Biochemist: A tryptophan sits on one strand of this site, in our target, a Thoeris anti-defense 2-like domain-containing protein.

The target sequence is: MNIGEAIQALKSGKRVTREGWNGRGMFLILAGGYKVKKADLRAGGPINAEFLESRGLEEMEILPHIDMWTVNAHGRQAYLPGWLASQTDMLSEDWMIVE

Our first lead, a 94-residue minibinder, is: GSSSSAFAAAFSYADVDFSDPANAEEMLRRFEKVANTESFDGVVESHFGDPEAIRAAYREFKELLKEDPEKFREEFEGSEKGQAMLFLLDLLFP

Here is the predicted structure of the unmutated complex.
Amino acid sequence: MNIGEAIQALKSGKRVTREGWNGRGMFLILAGGYKVKKADLRAGGPINAEFLESRGLEEMEILPHIDMWTVNAHGRQAYLPGWLASQTDMLSEDWMIVE
Amino acid sequence: GSSSSAFAAAFSYADVDFSDPANAEEMLRRFEKVANTESFDGVVESHFGDPEAIRAAYREFKELLKEDPEKFREEFEGSEKGQAMLFLLDLLFP
Repeated sequence: MNIGEAIQALKSGKRVTREGWNGRGMFLILAGGYKVKKADLRAGGPINAEFLESRGLEEMEILPHIDMWTVNAHGRQAYLPGWLASQTDMLSEDWMIVE
Repeated sequence: GSSSSAFAAAFSYADVDFSDPANAEEMLRRFEKVANTESFDGVVESHFGDPEAIRAAYREFKELLKEDPEKFREEFEGSEKGQAMLFLLDLLFP
């Protein structure tokens, strides 16, 4: 698939990967389009209930975004919130759906 | 307690040393509060799927930590559900 087809698969709730990534268990998902209530936010976190209150907000909107299941520098599985596509990724045609 | 100080110094729960069972116990205690937040189901559904599967994983990790702390660390750090729990702690600990 090309990148456009991969994005449509993501919007359909599917996991996508590139042929070169699949051997390492790496894949993308589409997440977001939800809200987190002020009272539920991590206490003392960088965006917290106090910050939202200072802005007159009762909730934080998490915009739609693409996340990556990946492998860290130690060879362990890791979850990356907010995948950054390279030019090579965008122009690749080896995108595929993960079952 | 003193476990709270270790967590206050950490930028992310992924930075905490879970080879220390006291840190693992505190993380799991905090996750109980996370799992009881009103926003939990919506966040989990968007990122990871079934909220009850994450709650079940939490209960299994609690039992594993009591039985075998070394196996707990190995399985928690290497699992999708362990990483999901760390993400949720970074977002939802009131």

How are its mutants judged?

Structural biologist: Every structure and every gain or loss in binding comes from a computed prediction of the interface, with nothing measured.

Biochemist: What happens with the binder substitutions Phe11 to Tyr, Val43 to Tyr and Glu77 to Lys?

Structural biologist: Phe11, in a loop, hydrogen-bonds through its backbone to target Arg42. Val43 in helix 3 rests against target Tyr34, and Glu77 in helix 5 grazes target Arg76 and Gln77. The predicted loss is large, with no reliable placement of the binder. Tyrosine may be too bulky for valine's space.

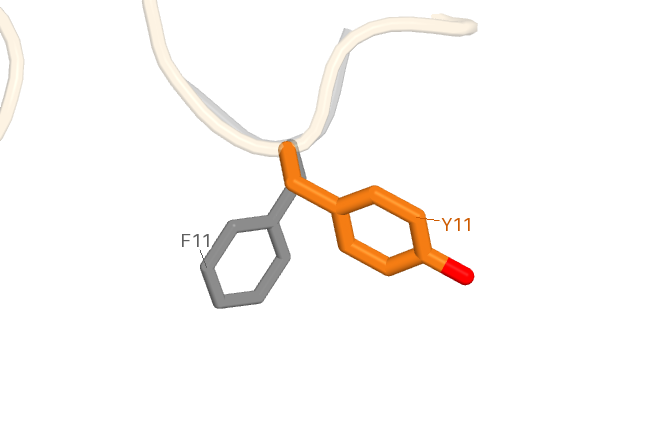
Binder Phe11 to Tyr, with the old side chain gray and the new orange; target residues, blue elsewhere, are too distant to appear. These views use one predicted model apiece and draw its polar contacts as dashes; the discussion ignores those that don't recur across predictions.

Biochemist: And Phe11 to Leu, Phe87 to Met and Leu91 to Ser?

Structural biologist: Like Phe11, Leu91 bonds through its backbone to target Arg42, while Phe87 in helix 6 lies against target Tyr79 and Pro81. This brings a large predicted loss. The binding mode becomes uncertain, perhaps because helix 6 gives up hydrophobic bulk.

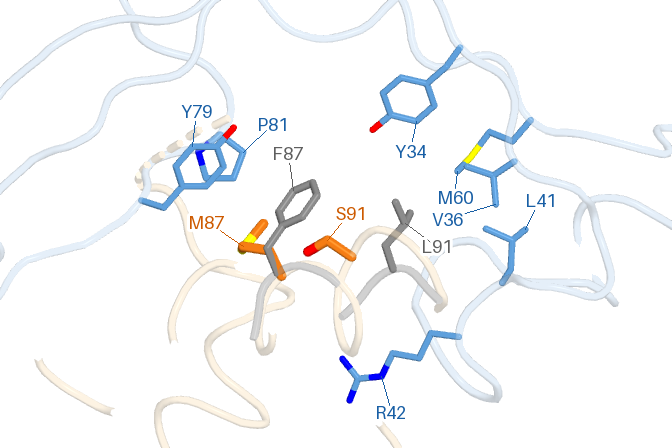
Binder Leu91 to Ser and Phe87 to Met, with target Arg42, Tyr79 and Pro81.

Biochemist: What about Phe11 to Leu with Gly78 to Ala and Pro94 to Lys?

Structural biologist: Gly78 skims target Gln77, and the terminal Pro94 brushes the stretch around target Asp40. A large loss is predicted. Yet Leu11 keeps the backbone bond and only marginal contacts disappear, so the contacts leave this unexplained.

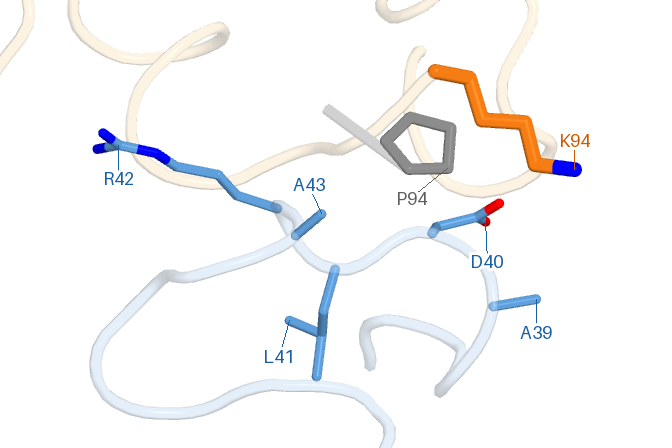
Binder Pro94 to Lys, beside target Ala39 through Ala43.

Biochemist: Tyr13 to Ala, Thr37 to Ser and Phe93 to Pro?

Structural biologist: All sit in loops. Both rings lean on target Arg42, Thr37 meets target Asp40, and Phe93 shares a backbone hydrogen bond with target Ala43. The mutant suffers a large predicted loss and has no dependable pose. Proline might distort that backbone pairing, though its effect isn't isolated.

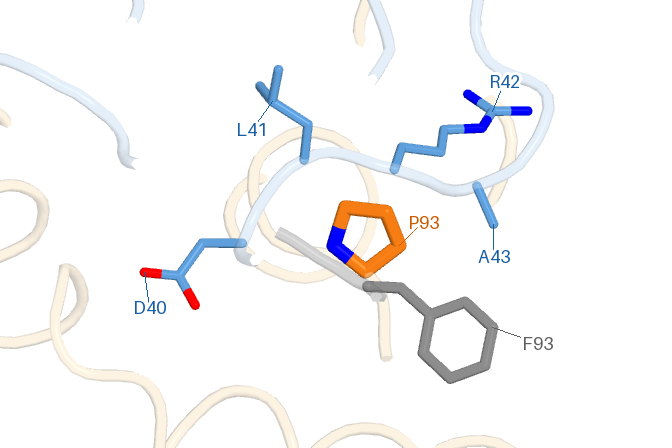
Binder Phe93 to Pro, near target Arg42 and Ala43.

Biochemist: How do Phe11 to Met, Glu77 to Asp and Glu80 to Tyr fare?

Structural biologist: Beyond the contacts at 11 and 77, this involves Glu80 in helix 6, which lies against the target's tryptophan, Trp69. The result is a predicted loss. The contacts don't show why: Met11 and Tyr80 keep their partners, Asp77 forms a salt bridge with target Arg76, and Phe93 adds a backbone bond to target Asp40.

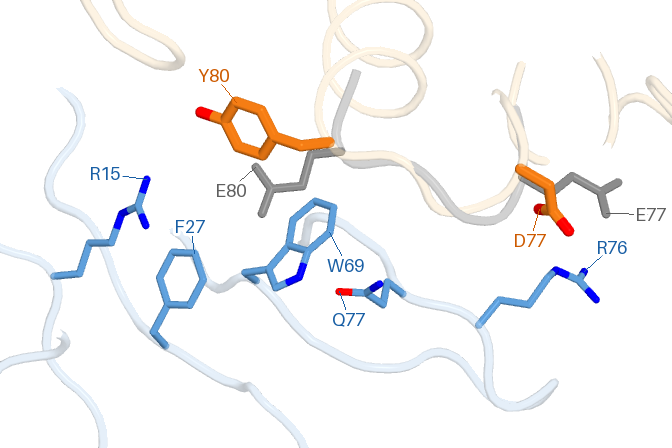
Binder Glu80 to Tyr and Glu77 to Asp, with target Trp69 and Arg76.

Biochemist: Take Glu38 to Asp, His47 to Tyr and Gly78 to Asn.

Structural biologist: Gly78 is peripheral, but loop residue Glu38 pairs with the charge of target Lys37, and His47 in helix 3 hydrogen-bonds to target Tyr34, Asp67 and Tyr79. There is a large predicted loss, and no convincing complex. Tyrosine probably cannot reproduce the network around histidine's compact ring, which can both donate and accept hydrogen bonds.

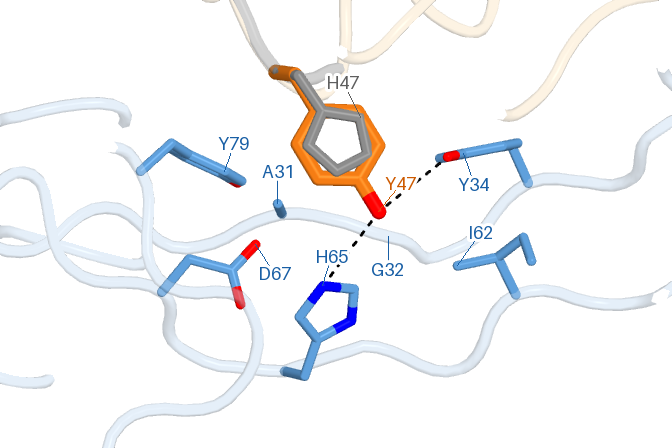
Binder His47 to Tyr, among target Tyr34, Asp67 and Tyr79.

Biochemist: What of Glu77 to Tyr, Glu80 to Lys and Phe93 to Gly?

Structural biologist: The old residues sit by target Arg76, Trp69 and Arg42, respectively. This gives a predicted gain and becomes the current lead. Lys80 lies along target Phe27, Trp69 and Gln77, hydrogen-bonding to the last, and binder Gln83 also reaches that glutamine. Tyr77 remains marginal, and Gly93 keeps the bond to target Ala43. Lysine plausibly suits this patch by offering a hydrocarbon stem to the rings and a polar tip to the amide, but the substitutions share the credit.

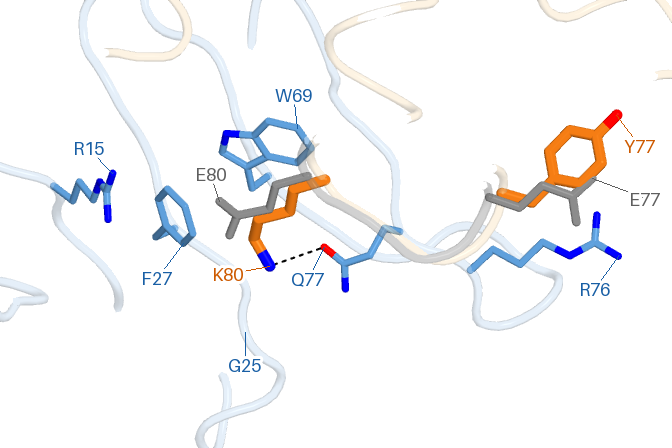
Binder Glu80 to Lys and Glu77 to Tyr, with target Phe27, Trp69, Arg76 and Gln77.

Biochemist: From that lead, what about Ser39 to Ile, Val43 to Pro and Ser46 to Ala?

Structural biologist: All belong to helix 3. Ser39 hydrogen-bonds to target Asp40 and the backbone of target Lys37. The other two contact target Tyr34, with Ser46 also bonding to the backbone of target Gly32. The predicted loss is large, leaving the pose unresolved. Isoleucine lacks the hydroxyl, and proline may break the helix.

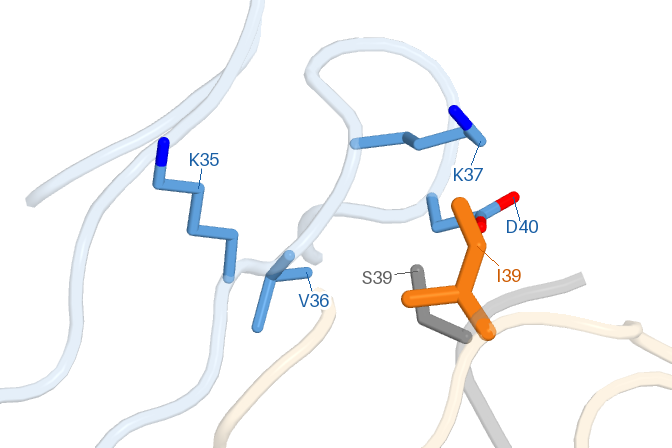
Binder Ser39 to Ile, beside target Val36, Lys37 and Asp40.

Biochemist: And Ser12 to Asp, Gln83 to Arg and Phe87 to Glu?

Structural biologist: Ser12 grazes target Arg42, Gln83 meets target Trp69 and Gln77, and Phe87 covers target Tyr79 and Pro81. A large predicted loss follows, without a trustworthy pose. Charged groups are probably costly against these largely nonpolar surfaces.

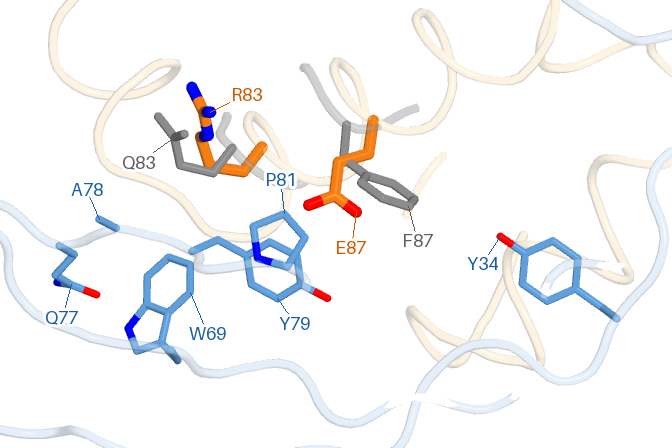
Binder Phe87 to Glu and Gln83 to Arg, with target Trp69, Tyr79 and Pro81.

Biochemist: Ser12 to Glu, Tyr13 to Glu and Ala84 to Ser?

Structural biologist: Ser12 and Tyr13 adjoin target Arg42, and Ala84 just reaches target Trp69. Predicted binding is about level, so the lead stays. Glu12 has no steady partner, Glu13 only brushes target Gly44, and Phe11 loses its bond. New backbone bonds, from Asp90 to target Arg42 and Gly93 to target Asp40, may compensate.

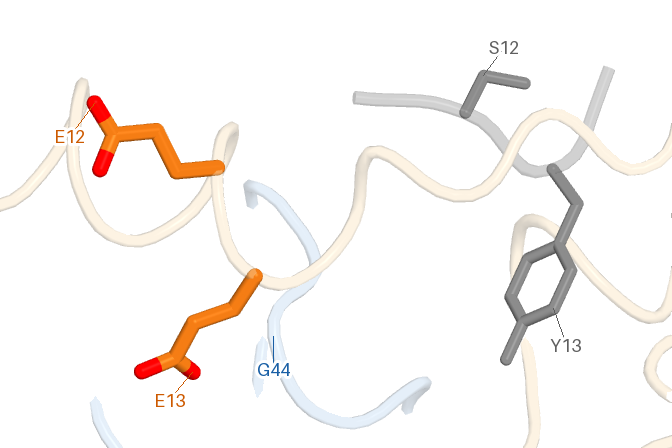
Binder Tyr13 to Glu and Ser12 to Glu, with target Gly44.

Biochemist: What comes of Ser39 to Asn, Val43 to Tyr and Lys80 to Ile?

Structural biologist: Ser39 holds target Lys37 and Asp40, Val43 meets target Tyr34, and Lys80 spans the tryptophan patch. Replacing them produces a large predicted loss. No clear pose emerges; larger residues may crowd helix 3, and isoleucine cannot supply lysine's hydrogen bond.

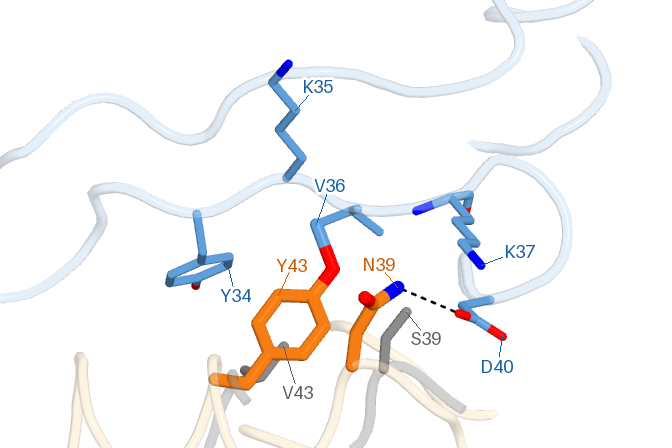
Binder Ser39 to Asn and Val43 to Tyr, with target Tyr34, Lys37 and Asp40.

Biochemist: Consider Phe48 to Arg, Phe87 to Tyr and Gly93 to Lys.

Structural biologist: Phe48 in helix 3 nestles against target Trp69 and Tyr79, Phe87 shares that tyrosine, and Gly93 bonds to target Ala43. The prediction is a large loss, with the binder's position in doubt. Arginine may disrupt the aromatic cluster, and the added hydroxyl at 87 might not fit.

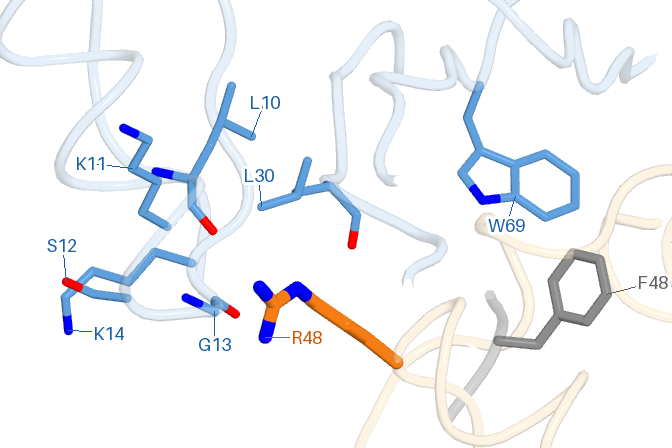
Binder Phe48 to Arg, with target residues including Leu30 and Trp69.

Biochemist: How about Thr37 to Phe, Ser79 to Phe and Ala84 to Leu?

Structural biologist: Thr37 rests on target Asp40, while Ser79 and Ala84 lightly touch target Gln77 and Trp69, respectively. This mutant shows a large predicted loss and cannot be placed reliably. Every substitution adds bulk, so crowding is a reasonable guess.

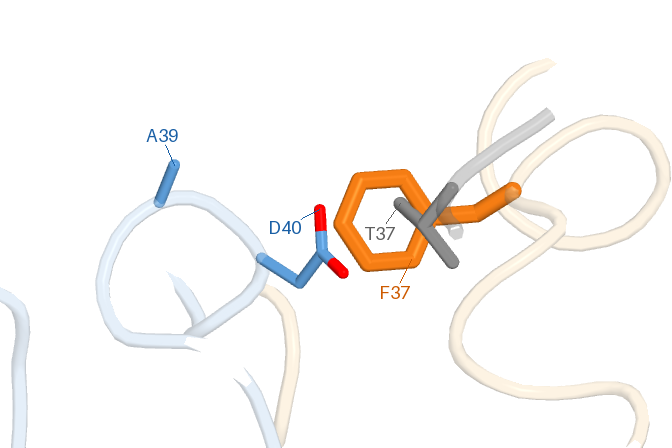
Binder Thr37 to Phe, near target Ala39 and Asp40.

Biochemist: Thr37 to Asn, Ser39 to Tyr and Gln83 to Asn?

Structural biologist: The first two engage target Asp40, and Gln83 lies on target Trp69 and Gln77. The loss is predicted to be large. Without a credible pose I can only infer that tyrosine is too big for serine's closely bonded position.

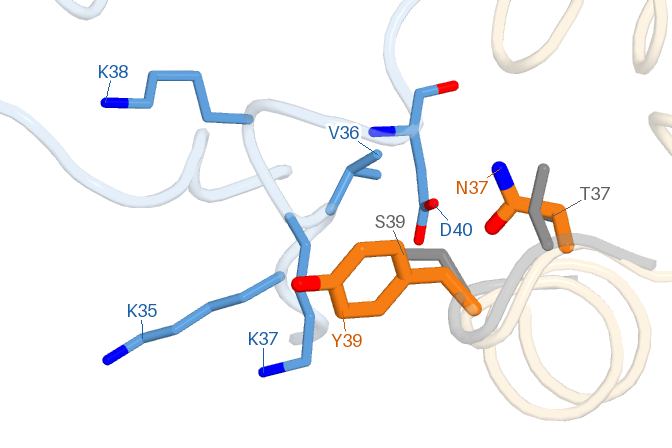
Binder Ser39 to Tyr and Thr37 to Asn, with target Val36, Lys37 and Asp40.

Biochemist: And Ser39 to Asn, Phe48 to Glu and Leu92 to Phe?

Structural biologist: Ser39 and Leu92 both touch target Asp40, and Phe48 contacts target Trp69 and Tyr79. Together the substitutions cause a large predicted loss, and the docking is uncertain. Asparagine may misalign serine's hydrogen bonds, while glutamate seems a poor partner for those rings.

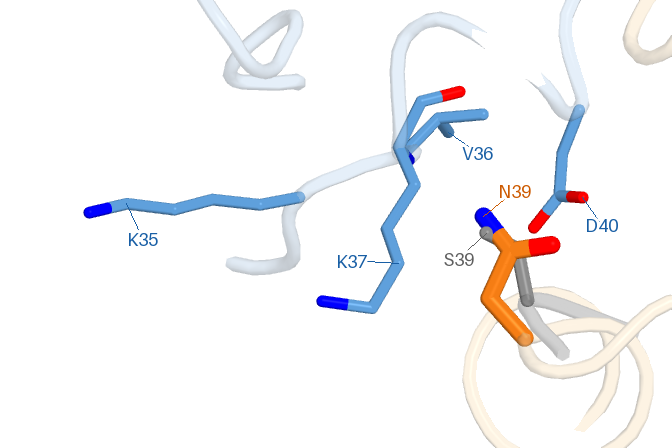
Binder Ser39 to Asn, beside target Val36, Lys37 and Asp40.

Biochemist: What happens with Phe11 to Tyr, Ser46 to Ala and Tyr77 to Phe?

Structural biologist: Phe11 bonds to target Arg42 and Ser46 to target Gly32, while Tyr77 skims target Arg76 and Gln77. Predicted binding hardly moves, and the lead is retained. Ala46 loses the bond but still meets target Tyr34, both new rings keep the old contacts, and Gly93 adds a backbone bond to target Asp40. The hydroxyls at 46 and 77 appear dispensable. Tolerance of Tyr11 also points suspicion at its companions in the first mutant.

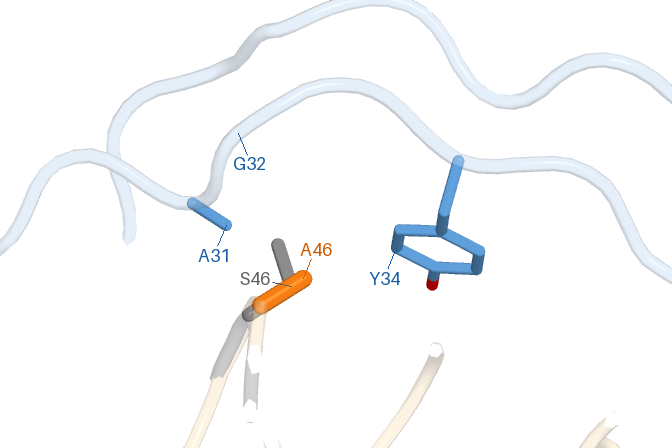
Binder Ser46 to Ala, with target Ala31, Gly32 and Tyr34.

Biochemist: Take Gly42 to Ala, Ser46 to Gly and Gln83 to Ala.

Structural biologist: Binder Gly42, in helix 3, has no stable partner. Ser46 meets target Gly32 and Tyr34, and Gln83 meets target Trp69 and Gln77. A predicted gain makes this the current lead. Ala42 brushes target Tyr34, Gly46 bonds backbone to backbone with target Gly32, and Ala83 fits against target Trp69, Gln77 and Ala78. His47 now presses on target Tyr79 and Tyr77 gains a backbone bond to target Gln77, although Gly93 loses its bond to target Ala43. Smaller side chains at 46 and 83 may let the backbones approach, but no substitution is tested alone.

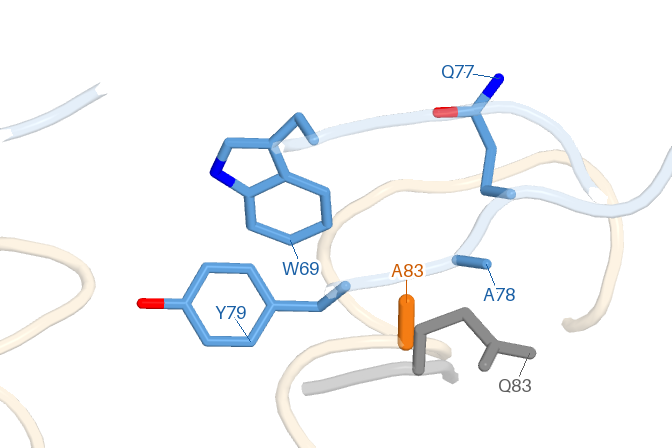
Binder Gln83 to Ala, with target Trp69, Gln77, Ala78 and Tyr79.

Biochemist: On that background, Lys33 to Ala, Ala35 to Met and Gly78 to Arg?

Structural biologist: The first two, in helix 2, make no lasting target contact, and Gly78 grazes target Gln77. Neither gain nor loss is predicted, so the lead stands. Lys80 adds contact with that glutamine, but the new side chains scarcely engage the target, which probably explains the tolerance.

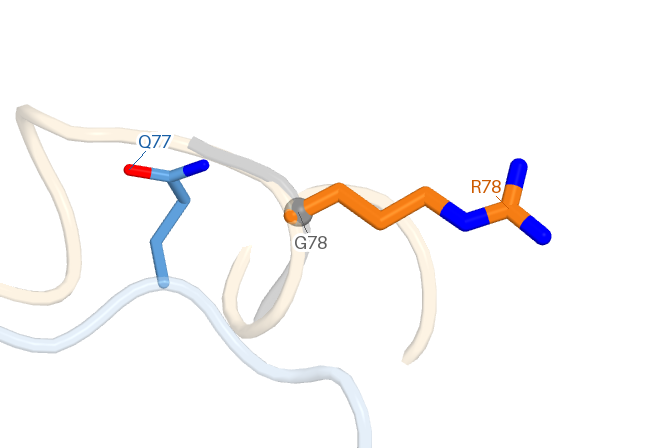
Binder Gly78 to Arg, near target Gln77.

Biochemist: What about Glu38 to Gln, Gly78 to Val and Leu92 to Met?

Structural biologist: Glu38 lies against target Lys37 and bonds through its backbone to target Asp40, which Leu92 also touches. Gly78 skirts target Gln77. Predicted binding is essentially unchanged, and these aren't carried forward. Gln38 keeps both contacts, suggesting the charge is unnecessary. Val78 stays peripheral, Met92 also reaches target Val36, and Gly93 regains its bond to target Ala43, without evident benefit.

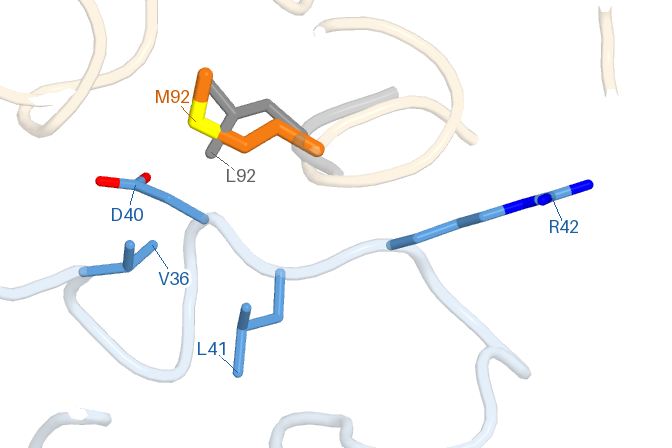
Binder Leu92 to Met, with target Val36 and Asp40.

Biochemist: Which design comes out best overall?

Structural biologist: The current lead, with a large predicted gain over the start and a confidently modelled interface. It carries Gly42 to Ala, Ser46 to Gly, Glu77 to Tyr, Glu80 to Lys, Gln83 to Ala and Phe93 to Gly.

Its sequence is: GSSSSAFAAAFSYADVDFSDPANAEEMLRRFEKVANTESFDAVVEGHFGDPEAIRAAYREFKELLKEDPEKFREEFYGSKKGAAMLFLLDLLGP

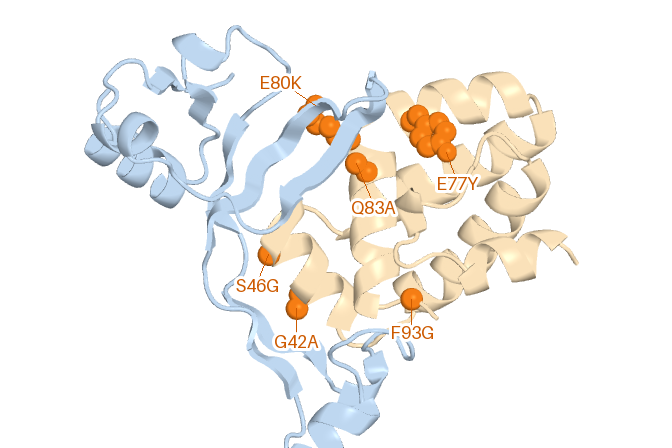
The whole final complex, with the target pale blue, the binder pale orange and side chains that differ from the start as orange spheres.

Biochemist: So what does this target want from a binder?

Structural biologist: Substitutions come in groups here, so individual preferences are inferences. On helix 3, the predictions favor a small hydrogen-bonding Ser39 against target Lys37 and Asp40, a compact Val43 against target Tyr34, and His47 linking target Tyr34, Asp67 and Tyr79. They favor nonpolar rings, Phe48 and Phe87, over the target's Trp69, Tyr79 and Pro81 surface, with Lys80 reaching across the tryptophan to target Gln77. Small residues suit binder positions 46 and 83, and an aromatic fits at 77. Binder Asp90 and the Leu91 backbone hold target Arg42.

The predictions argue against enlarging binder positions 39, 43 or 47, putting charge at 48 or 87, or introducing proline into a contact helix or a hydrogen-bonded loop. They tolerate some variety at peripheral positions such as 12, 33, 35 and 78, but favor keeping the central polar network and aromatic cluster closely fitted.